Q: How can a nanobody grip a site where exposed aromatic rings sit among acidic loops? It has to cover the greasy surfaces while giving nearby carboxylates polar partners. The target is the Arabidopsis thaliana mitotic checkpoint protein BUB3.3.

Target sequence: MSGDRLEFENPIEDAVSRLRFSPQSNNLLVASWDSYLRLYDVESSSLSLELNSQAALLDCCFENESTSFTSGSDGFIRRYDLNAGTVDTIGRHDDISTSIVYSYEKGEVISTGFDEKIKFWDTRQRESLVFSTDAGGAVGCVTVSGNNLVVCVDASMHIYDLRNLDEAFQSYASQVEVPIRCITSVPYSRGYAVGSVDGRVAVDFPNTSCSSEIKYSFRCHPKSRNGRLDGVCINAIEFSPCGSGTFVTGDNEGYVISWNAKSRRRLNELPRYSNSIASLAFDHTGELLAIASSHTYQDAKEKEEAPQVFIHRL

Starting nanobody: QVQLQESGGGLVQPGGSLRLSCAASGFTFSSYAMSWVRQAPGEGREWVSSISWSGGSTYYADSVKGRFTIARDNVKNTLYLLMDSLKSDDTAVYYCAKHRYGLPWSRFDYWGQGTQVTVSS

Co-folded model of the target and the binder:
Amino acid sequence: MSGDRLEFENPIEDAVSRLRFSPQSNNLLVASWDSYLRLYDVESSSLSLELNSQAALLDCCFENESTSFTSGSDGFIRRYDLNAGTVDTIGRHDDISTSIVYSYEKGEVISTGFDEKIKFWDTRQRESLVFSTDAGGAVGCVTVSGNNLVVCVDASMHIYDLRNLDEAFQSYASQVEVPIRCITSVPYSRGYAVGSVDGRVAVDFPNTSCSSEIKYSFRCHPKSRNGRLDGVCINAIEFSPCGSGTFVTGDNEGYVISWNAKSRRRLNELPRYSNSIASLAFDHTGELLAIASSHTYQDAKEKEEAPQVFIHRL
Amino acid sequence: QVQLQESGGGLVQPGGSLRLSCAASGFTFSSYAMSWVRQAPGEGREWVSSISWSGGSTYYADSVKGRFTIARDNVKNTLYLLMDSLKSDDTAVYYCAKHRYGLPWSRFDYWGQGTQVTVSS
Repeated sequence: MSGDRLEFENPIEDAVSRLRFSPQSNNLLVASWDSYLRLYDVESSSLSLELNSQAALLDCCFENESTSFTSGSDGFIRRYDLNAGTVDTIGRHDDISTSIVYSYEKGEVISTGFDEKIKFWDTRQRESLVFSTDAGGAVGCVTVSGNNLVVCVDASMHIYDLRNLDEAFQSYASQVEVPIRCITSVPYSRGYAVGSVDGRVAVDFPNTSCSSEIKYSFRCHPKSRNGRLDGVCINAIEFSPCGSGTFVTGDNEGYVISWNAKSRRRLNELPRYSNSIASLAFDHTGELLAIASSHTYQDAKEKEEAPQVFIHRL
Repeated sequence: QVQLQESGGGLVQPGGSLRLSCAASGFTFSSYAMSWVRQAPGEGREWVSSISWSGGSTYYADSVKGRFTIARDNVKNTLYLLMDSLKSDDTAVYYCAKHRYGLPWSRFDYWGQGTQVTVSS
């Protein structure tokens, strides 16, 4: 296991669902099924706050340094005042809400749920819910980049233009051809990288006019390696913000592997973690990688040992 | 205190139907996912079906798909299992289980006492 383990005043009692760094600082959000949202200041190695709620938290995001949001098992969308240490609800999905992201282009929070809805929230308005549309199926994961929102439904990407939400989404079949487990935007192009439930990574370019943007896919554990690692779910995929093409994958066997998307090479593999890799996050400089070693409830074979969060320095 | 009381079990012939009920009290029923789990004589526990807090998402083991229907009534705080086309392999004690959260994948934290279902000719 690599990196410095974070310590919390109230130990994490259940799965870590999502890690997110602030886009402006080394503040780290930790969302957990134990109902706590935790804010950790990695520079000072200190816990800044823990805010409890009544539901398993499944995703989180920053709006800014003082405001964040969560989605949860009860469908509520919660807003957190990180300075005052308070939480309130701004609305609800009609079933479990699985993903939440912030669009800086629209100035809005975007959430998805098992009610097959995509909901848009603007807390500057008297009524926070400002738009709702169909996802076209049960959403597995989400990313937002510029004016594009991508929601993954099974093996397809449903791509929305945030400037024209009245139009039907564009459906794009990913090369992985099995359910997409995680997605991230390629920071230097209009591409997306996805990780699948069966251990594949694909880099897709749905609307490319650039002939040099050629889609590709590969297995994180090639068949020529130990076959016991074939079909291991990729739970997390994240790009370094540095523009070098470096990205990392985290899987159900506790492997964190770094790759270069431009050269298509495997770069490095960290010592195996004791639990599944549930989430990965780069800080805004790319110098730190936060790693959640935690069960995910996605595979019955997962160990349910105490979740841990590590900071790996690059 | 959390209480889960199953009822509706009994003896039925192959191809018959039963409806199991689970009366819940001591917690906010509509905030939690619920499941049915069964245990045949001499066997380990087998997950049968789960339902989300809203009732909008339902899940079934392959062995019961198309034959069993899980439902909940959040006004009456009652979980149901409608069992059709019963087979001798369905003979078991059926338990109502409360999940820790509103998600049907989360851990169970409370169980009922169970109700016996026997399918024999």

A: Every structure and outcome here is a model's prediction, with no experiment behind it. Numbering is sequential along each chain, not an antibody scheme, and residues are the binder's unless marked as the target's.

Q: Y32 has no steady contact, while R100 in CDR3 forms a salt bridge with target D14. Does Y32F+R100K weaken binding?

A: No, predicted binding is about unchanged, so the start remains the baseline. Neither new residue holds a contact, suggesting that the bridge is dispensable.

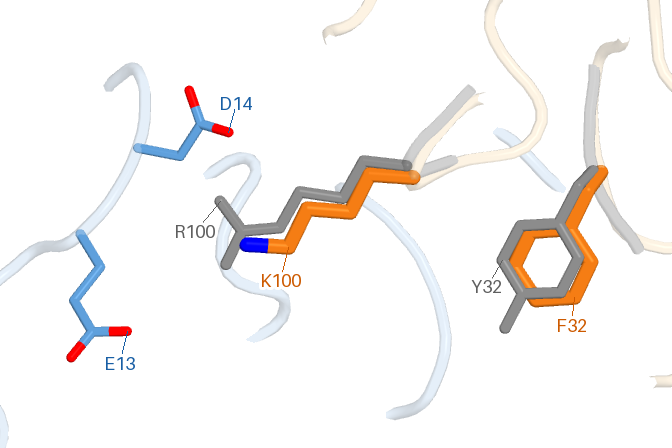
Y32F+R100K near target E13 and D14, with old side chains gray, new ones orange and target residues blue. Here and below, any dashes link polar atoms that lie close in one sampled model; the text counts only contacts that most of the models share.

Q: Y101 in CDR3 hydrogen-bonds to target D14 and the target W33 backbone, and lies against target W33 and A56. Should Y101Q be avoided?

A: Yes, predicted binding drops. No reliable pose emerges; glutamine probably cannot replace the ring's packing or reach.

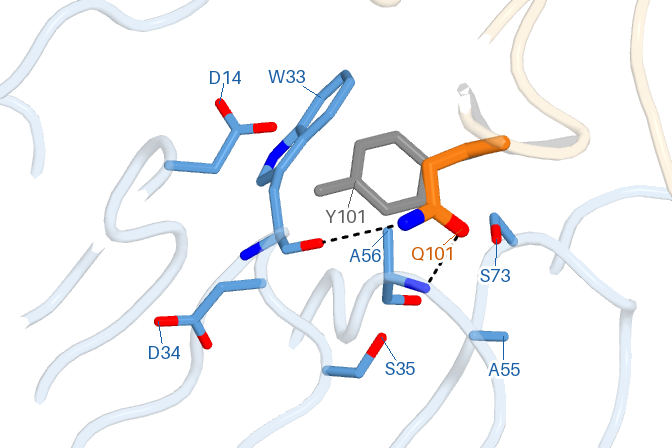
Y101Q beside target D14, W33 and A56.

Q: S57 in CDR2 hydrogen-bonds to target D95, and P104 in CDR3 grazes target I96. What is the effect of S57L+P104H?

A: Negative, and strongly so in the prediction. The binder cannot be placed with confidence. A lost hydroxyl or added bulk in either loop could be responsible.

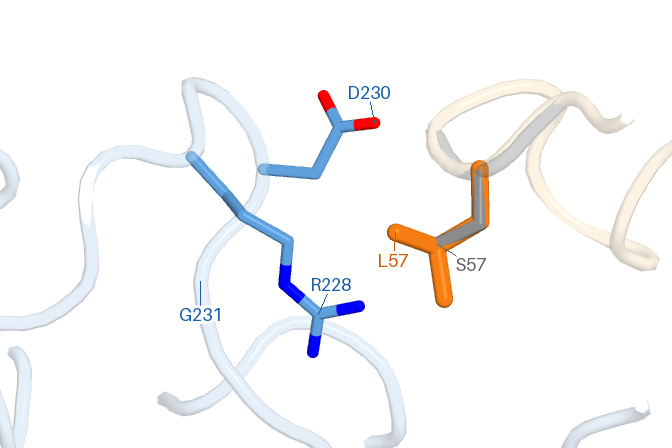
S57L, with the old binder laid onto the new pose, near target R228, D230 and G231.

Q: Y59 in CDR2 only brushes target F114, and Y32 has no lasting partner. Does Y32F+Y59F make a weaker binder?

A: No, a stronger one is predicted, and it becomes the baseline. F59 packs against target F114 while F32 stays unengaged. Better ring packing is a plausible cause, though Y59F is not isolated.

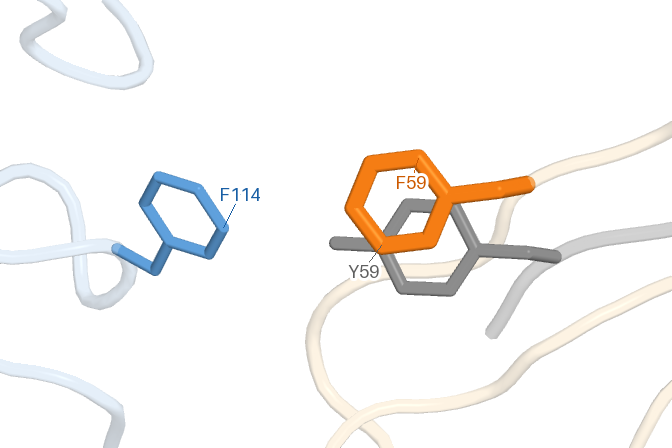
Y59F beside target F114.

Q: In CDR2, S52 hydrogen-bonds to target D95, while W53 bonds to the target S73 backbone and covers target D74, R92, D94 and D95. L103 in CDR3 nestles among target W33, A56, L58, S73 and I96. Should S52K+W53H+L103E be avoided?

A: Yes, modelled binding falls sharply, leaving no trustworthy pose. A carboxylate in that largely nonpolar patch is probably costly, but all three mutations are suspects.

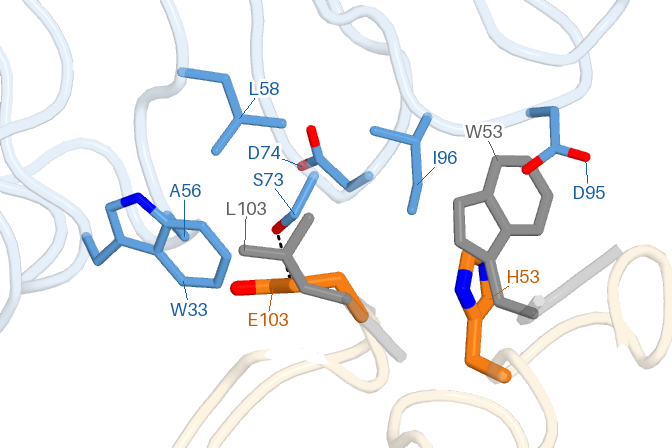
L103E and W53H among target W33, L58, S73, D95 and I96.

Q: A33 in CDR1 has no steady contact, and R100 pairs with target D14. What is the effect of A33S+R100K?

A: Negative, as computed. S33 grazes target I96, K100 loses the bridge, and W53 shifts from target D74 and R92 toward target I96. R100K is tolerated alongside Y32F, so suspicion leans toward A33S.

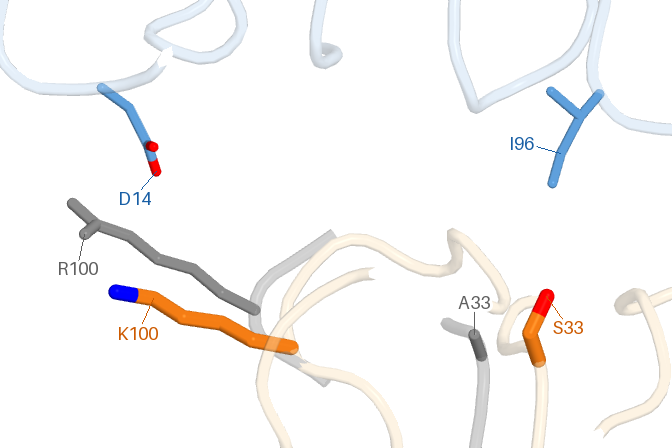
A33S+R100K with target D14 and I96.

Q: W53 spreads over the target's acidic loops, and S54 hydrogen-bonds to target D95 and the target D94 backbone. Does W53R+S54Y weaken binding?

A: Yes, it is predicted to be far weaker, with no dependable pose. Positive charge apparently cannot make up for losing both the indole and the small hydrogen-bond donor.

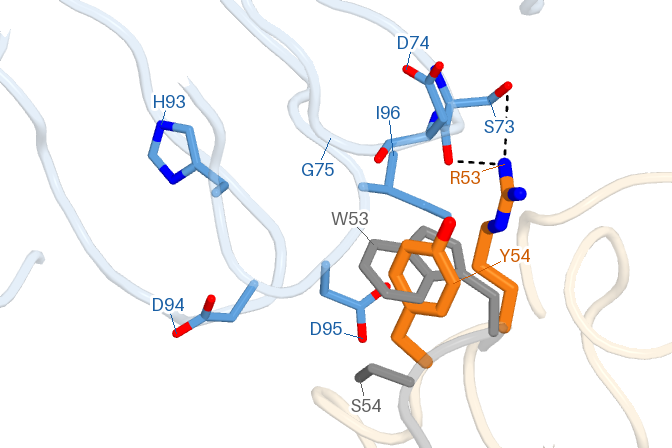
W53R+S54Y near target S73, D74, D94 and D95.

Q: S31 in CDR1 lacks a steady partner, and R100 still bridges to target D14. Should S31D+R100K be avoided?

A: Not necessarily; the variant is predicted to be neutral, and the baseline stays. D31 barely reaches target R92, and K100 only brushes target D14. Both positions seem peripheral.

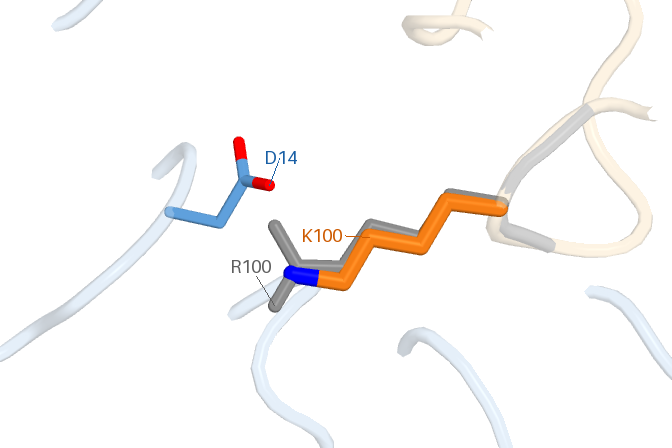
R100K beside target D14.

Q: L103 occupies the nonpolar patch, S106 in CDR3 rests on target W33, and F32 is unengaged. What is the effect of F32Y+L103M+S106A?

A: Strongly positive in the prediction, giving a new baseline. M103 packs against target W33, A56 and I96, A106 grazes target W33 and Q298, and Y32 stays unengaged. S57 adds a backbone hydrogen bond to target D95. Flexible methionine or less polar alanine may seat the loop better, but their shares cannot be separated.

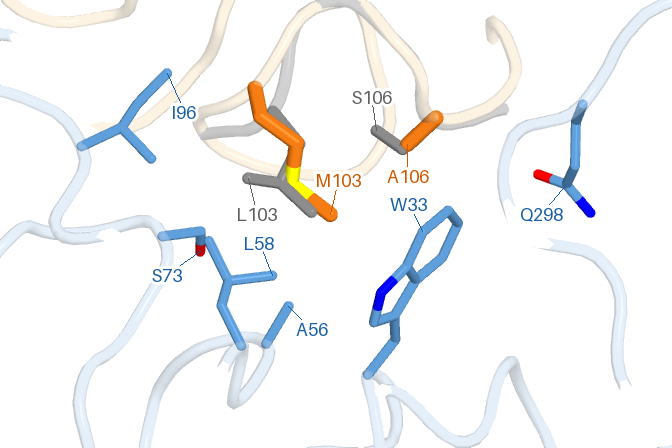
L103M and S106A among target W33, A56, I96 and Q298.

Q: With R100 paired to target D14 and M103 on target W33, A56 and I96, does R100K+M103I make a weaker binder?

A: Yes, weaker by prediction. K100 keeps the bridge, while I103 trades target A56 and I96 for target L58 and S73. S57 loses its bonds to target D95, so the branched side chain may shift how the binder sits.

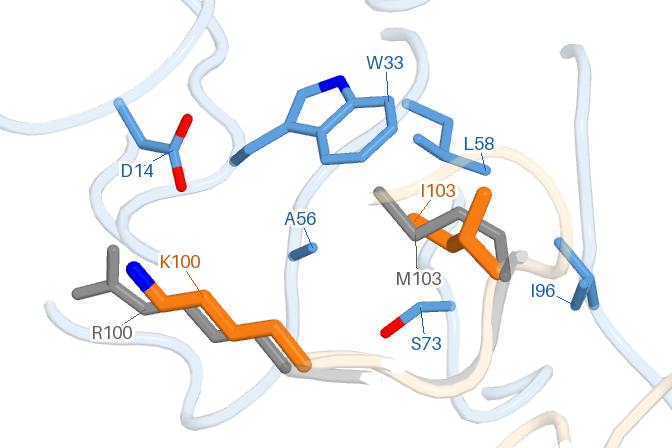
R100K+M103I with target D14, W33, L58 and I96.

Q: W53 and Y101 hold their usual sites. W105 in CDR3 touches target W33, I96, F114 and Y297 and bonds backbone to backbone with target Q298, while A106 grazes target W33 and Q298. Should W53T+Y101F+W105D+A106E be avoided?

A: Yes, expected binding drops steeply, and the pose is uncertain. Removing large rings while bringing acids to an acidic surface probably combines lost packing with repulsion.

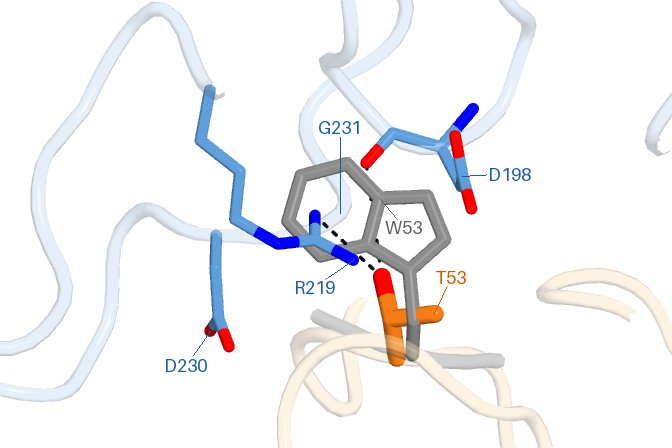
W53T, with the old binder laid onto the new pose, near target D198, R219 and D230.

Q: G56 in CDR2 brushes target D95, and S57 hydrogen-bonds to it. R100 pairs with target D14, M103 fills the nonpolar patch, and A106 skims target W33. What is the effect of G56K+S57T+R100K+M103I+A106M?

A: Slightly positive, as modelled, and this becomes the baseline. K56 lies against target D115 and E116, while T57 bonds to the target F114 backbone and packs against target F114 and A138. K100 keeps the bridge, I103 meets target W33, L58 and S73, and M106 bonds backbone to backbone with target Y297. Together, the other three mutations appear to offset R100K+M103I, perhaps partly by placing lysine near acids.

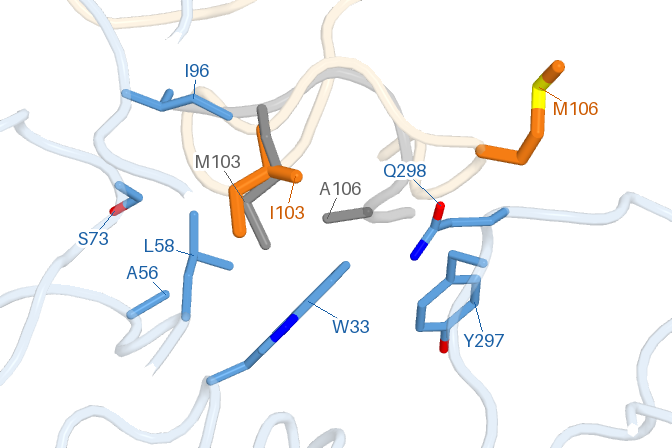
M103I and A106M among target W33, L58, S73 and Y297.

Q: T57 and M106 make those bonds to the target backbone, while Y110 in CDR3 has no steady contact. Does T57V+M106A+Y110V weaken binding?

A: No, computed binding is about the same, and the baseline stands. Both bonds go, but V57 rests on target F114 and A106 on target W33, which may compensate.

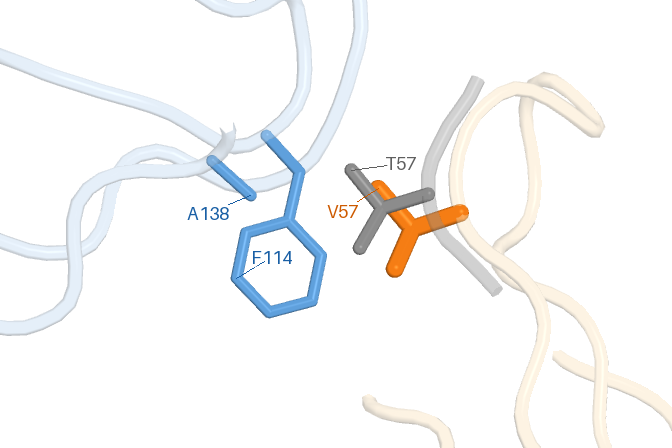
T57V beside target F114 and A138.

Q: Should T57V alone be avoided, given threonine's bond to the target F114 backbone?

A: Not necessarily; it is predicted to be neutral and is not kept. Similarly shaped valine still packs against target F114, suggesting that the hydroxyl is optional here.

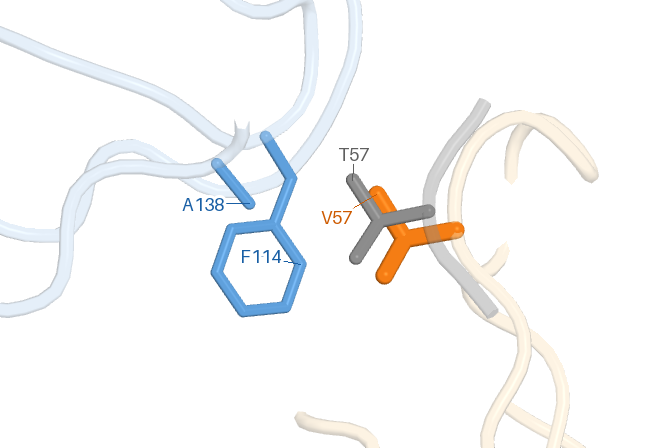
T57V with target F114 and A138.

Q: R107 in CDR3 bridges to target D14 and E304, touches target W33 and hydrogen-bonds to target Y297. M106 also bonds to target Y297, and T58 in CDR2 is unengaged. What is the effect of T58K+M106A+R107Q?

A: Neutral in the prediction, so nothing carries forward. Q107 loses the bridges but retains target Y297, A106 meets target W33, and K58 finds no partner. New W105 packing against target I96 and F114 may balance the loss.

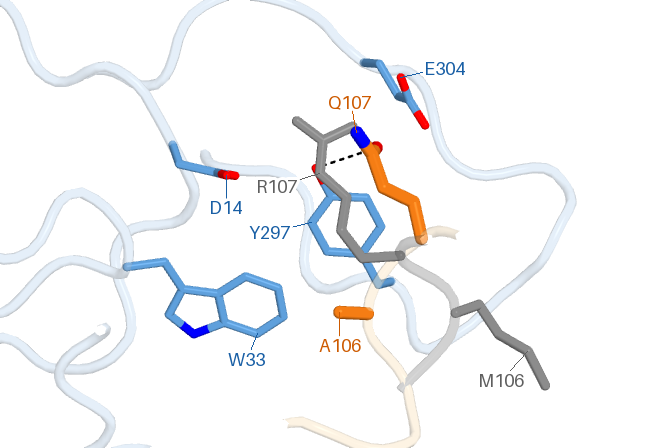
R107Q and M106A near target D14, W33, Y297 and E304.

Q: K100 pairs with target D14. Does K100V make a weaker binder?

A: No, modelled binding hardly changes, and the baseline stays. V100 has no steady contact, which suggests that this charge pair contributes little.

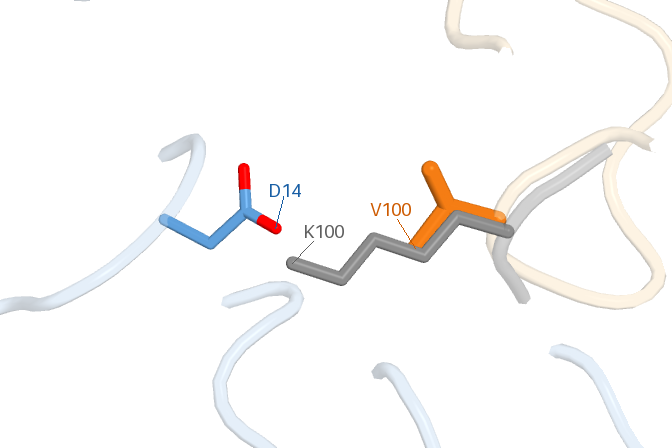
K100V beside target D14.

Q: M106 bonds through its backbone to target Y297. Should M106A alone be avoided?

A: Not necessarily; the prediction is neutral, so M106 stays. A106 packs against target W33 instead, and the long side chain seems unnecessary.

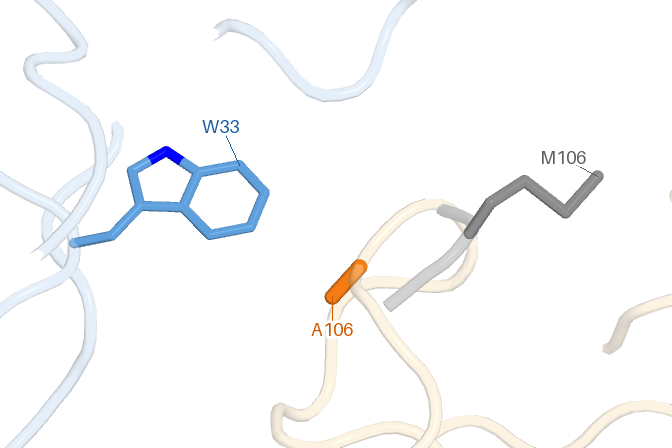
M106A near target W33, with the old binder laid onto the new pose.

Q: Neither F27 in CDR1 nor framework K65 steadily touches the target, and M106 has its bond to target Y297. What is the effect of F27G+K65R+M106A?

A: Slightly positive, as computed, making a new baseline. A106 rests on target W33 and W105 gains target F114, while the salt bridges to target D14 disappear. M106A alone is neutral, and G27 and R65 remain unengaged, so the contacts do not explain the gain.

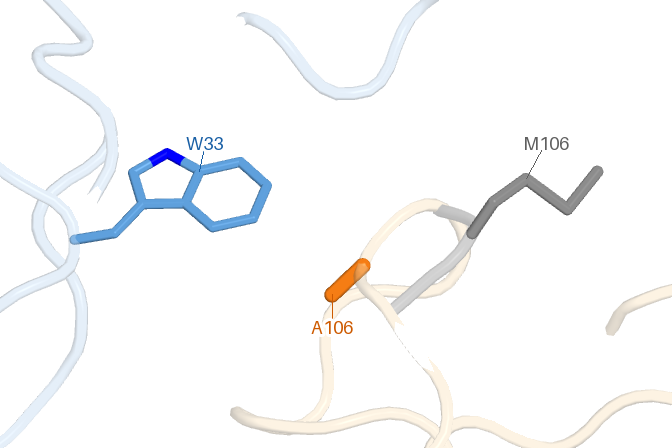
M106A beside target W33, with the old binder overlaid on the new pose.

Q: Which design comes out best overall?

A: That variant, predicted to bind far better than the start and with a confident interface. It carries F27G+G56K+S57T+Y59F+K65R+R100K+L103I+S106A.

Final sequence: QVQLQESGGGLVQPGGSLRLSCAASGGTFSSYAMSWVRQAPGEGREWVSSISWSGKTTFYADSVRGRFTIARDNVKNTLYLLMDSLKSDDTAVYYCAKHKYGIPWARFDYWGQGTQVTVSS

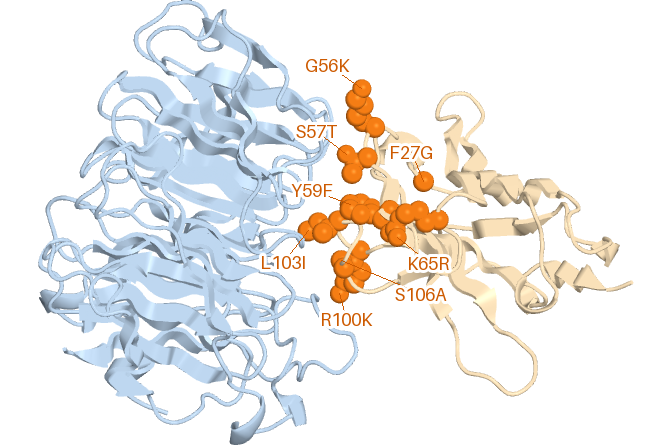
The whole final complex, with the target pale blue, the binder pale orange and side chains that differ from the start as orange spheres.

Q: What does this target want from a binder?

A: The predictions favor aromatic and nonpolar cover over target W33, I96 and F114. That means tyrosine at 101, tryptophan at 105, phenylalanine at 59, alanine or methionine at 106, and methionine or, with suitable accompanying mutations, isoleucine at 103. Along the acidic loops they favor W53, the small donors S52 and S54 at target D95, and K56 near target D115 and E116. Threonine or valine suits 57, and positive charge looks optional at 100 or 107.

They disfavor glutamine at 101 and combinations that replace W53, put acids at 103, 105 or 106, or add bulk at both 57 and 104, although those grouped mutations leave individual blame uncertain.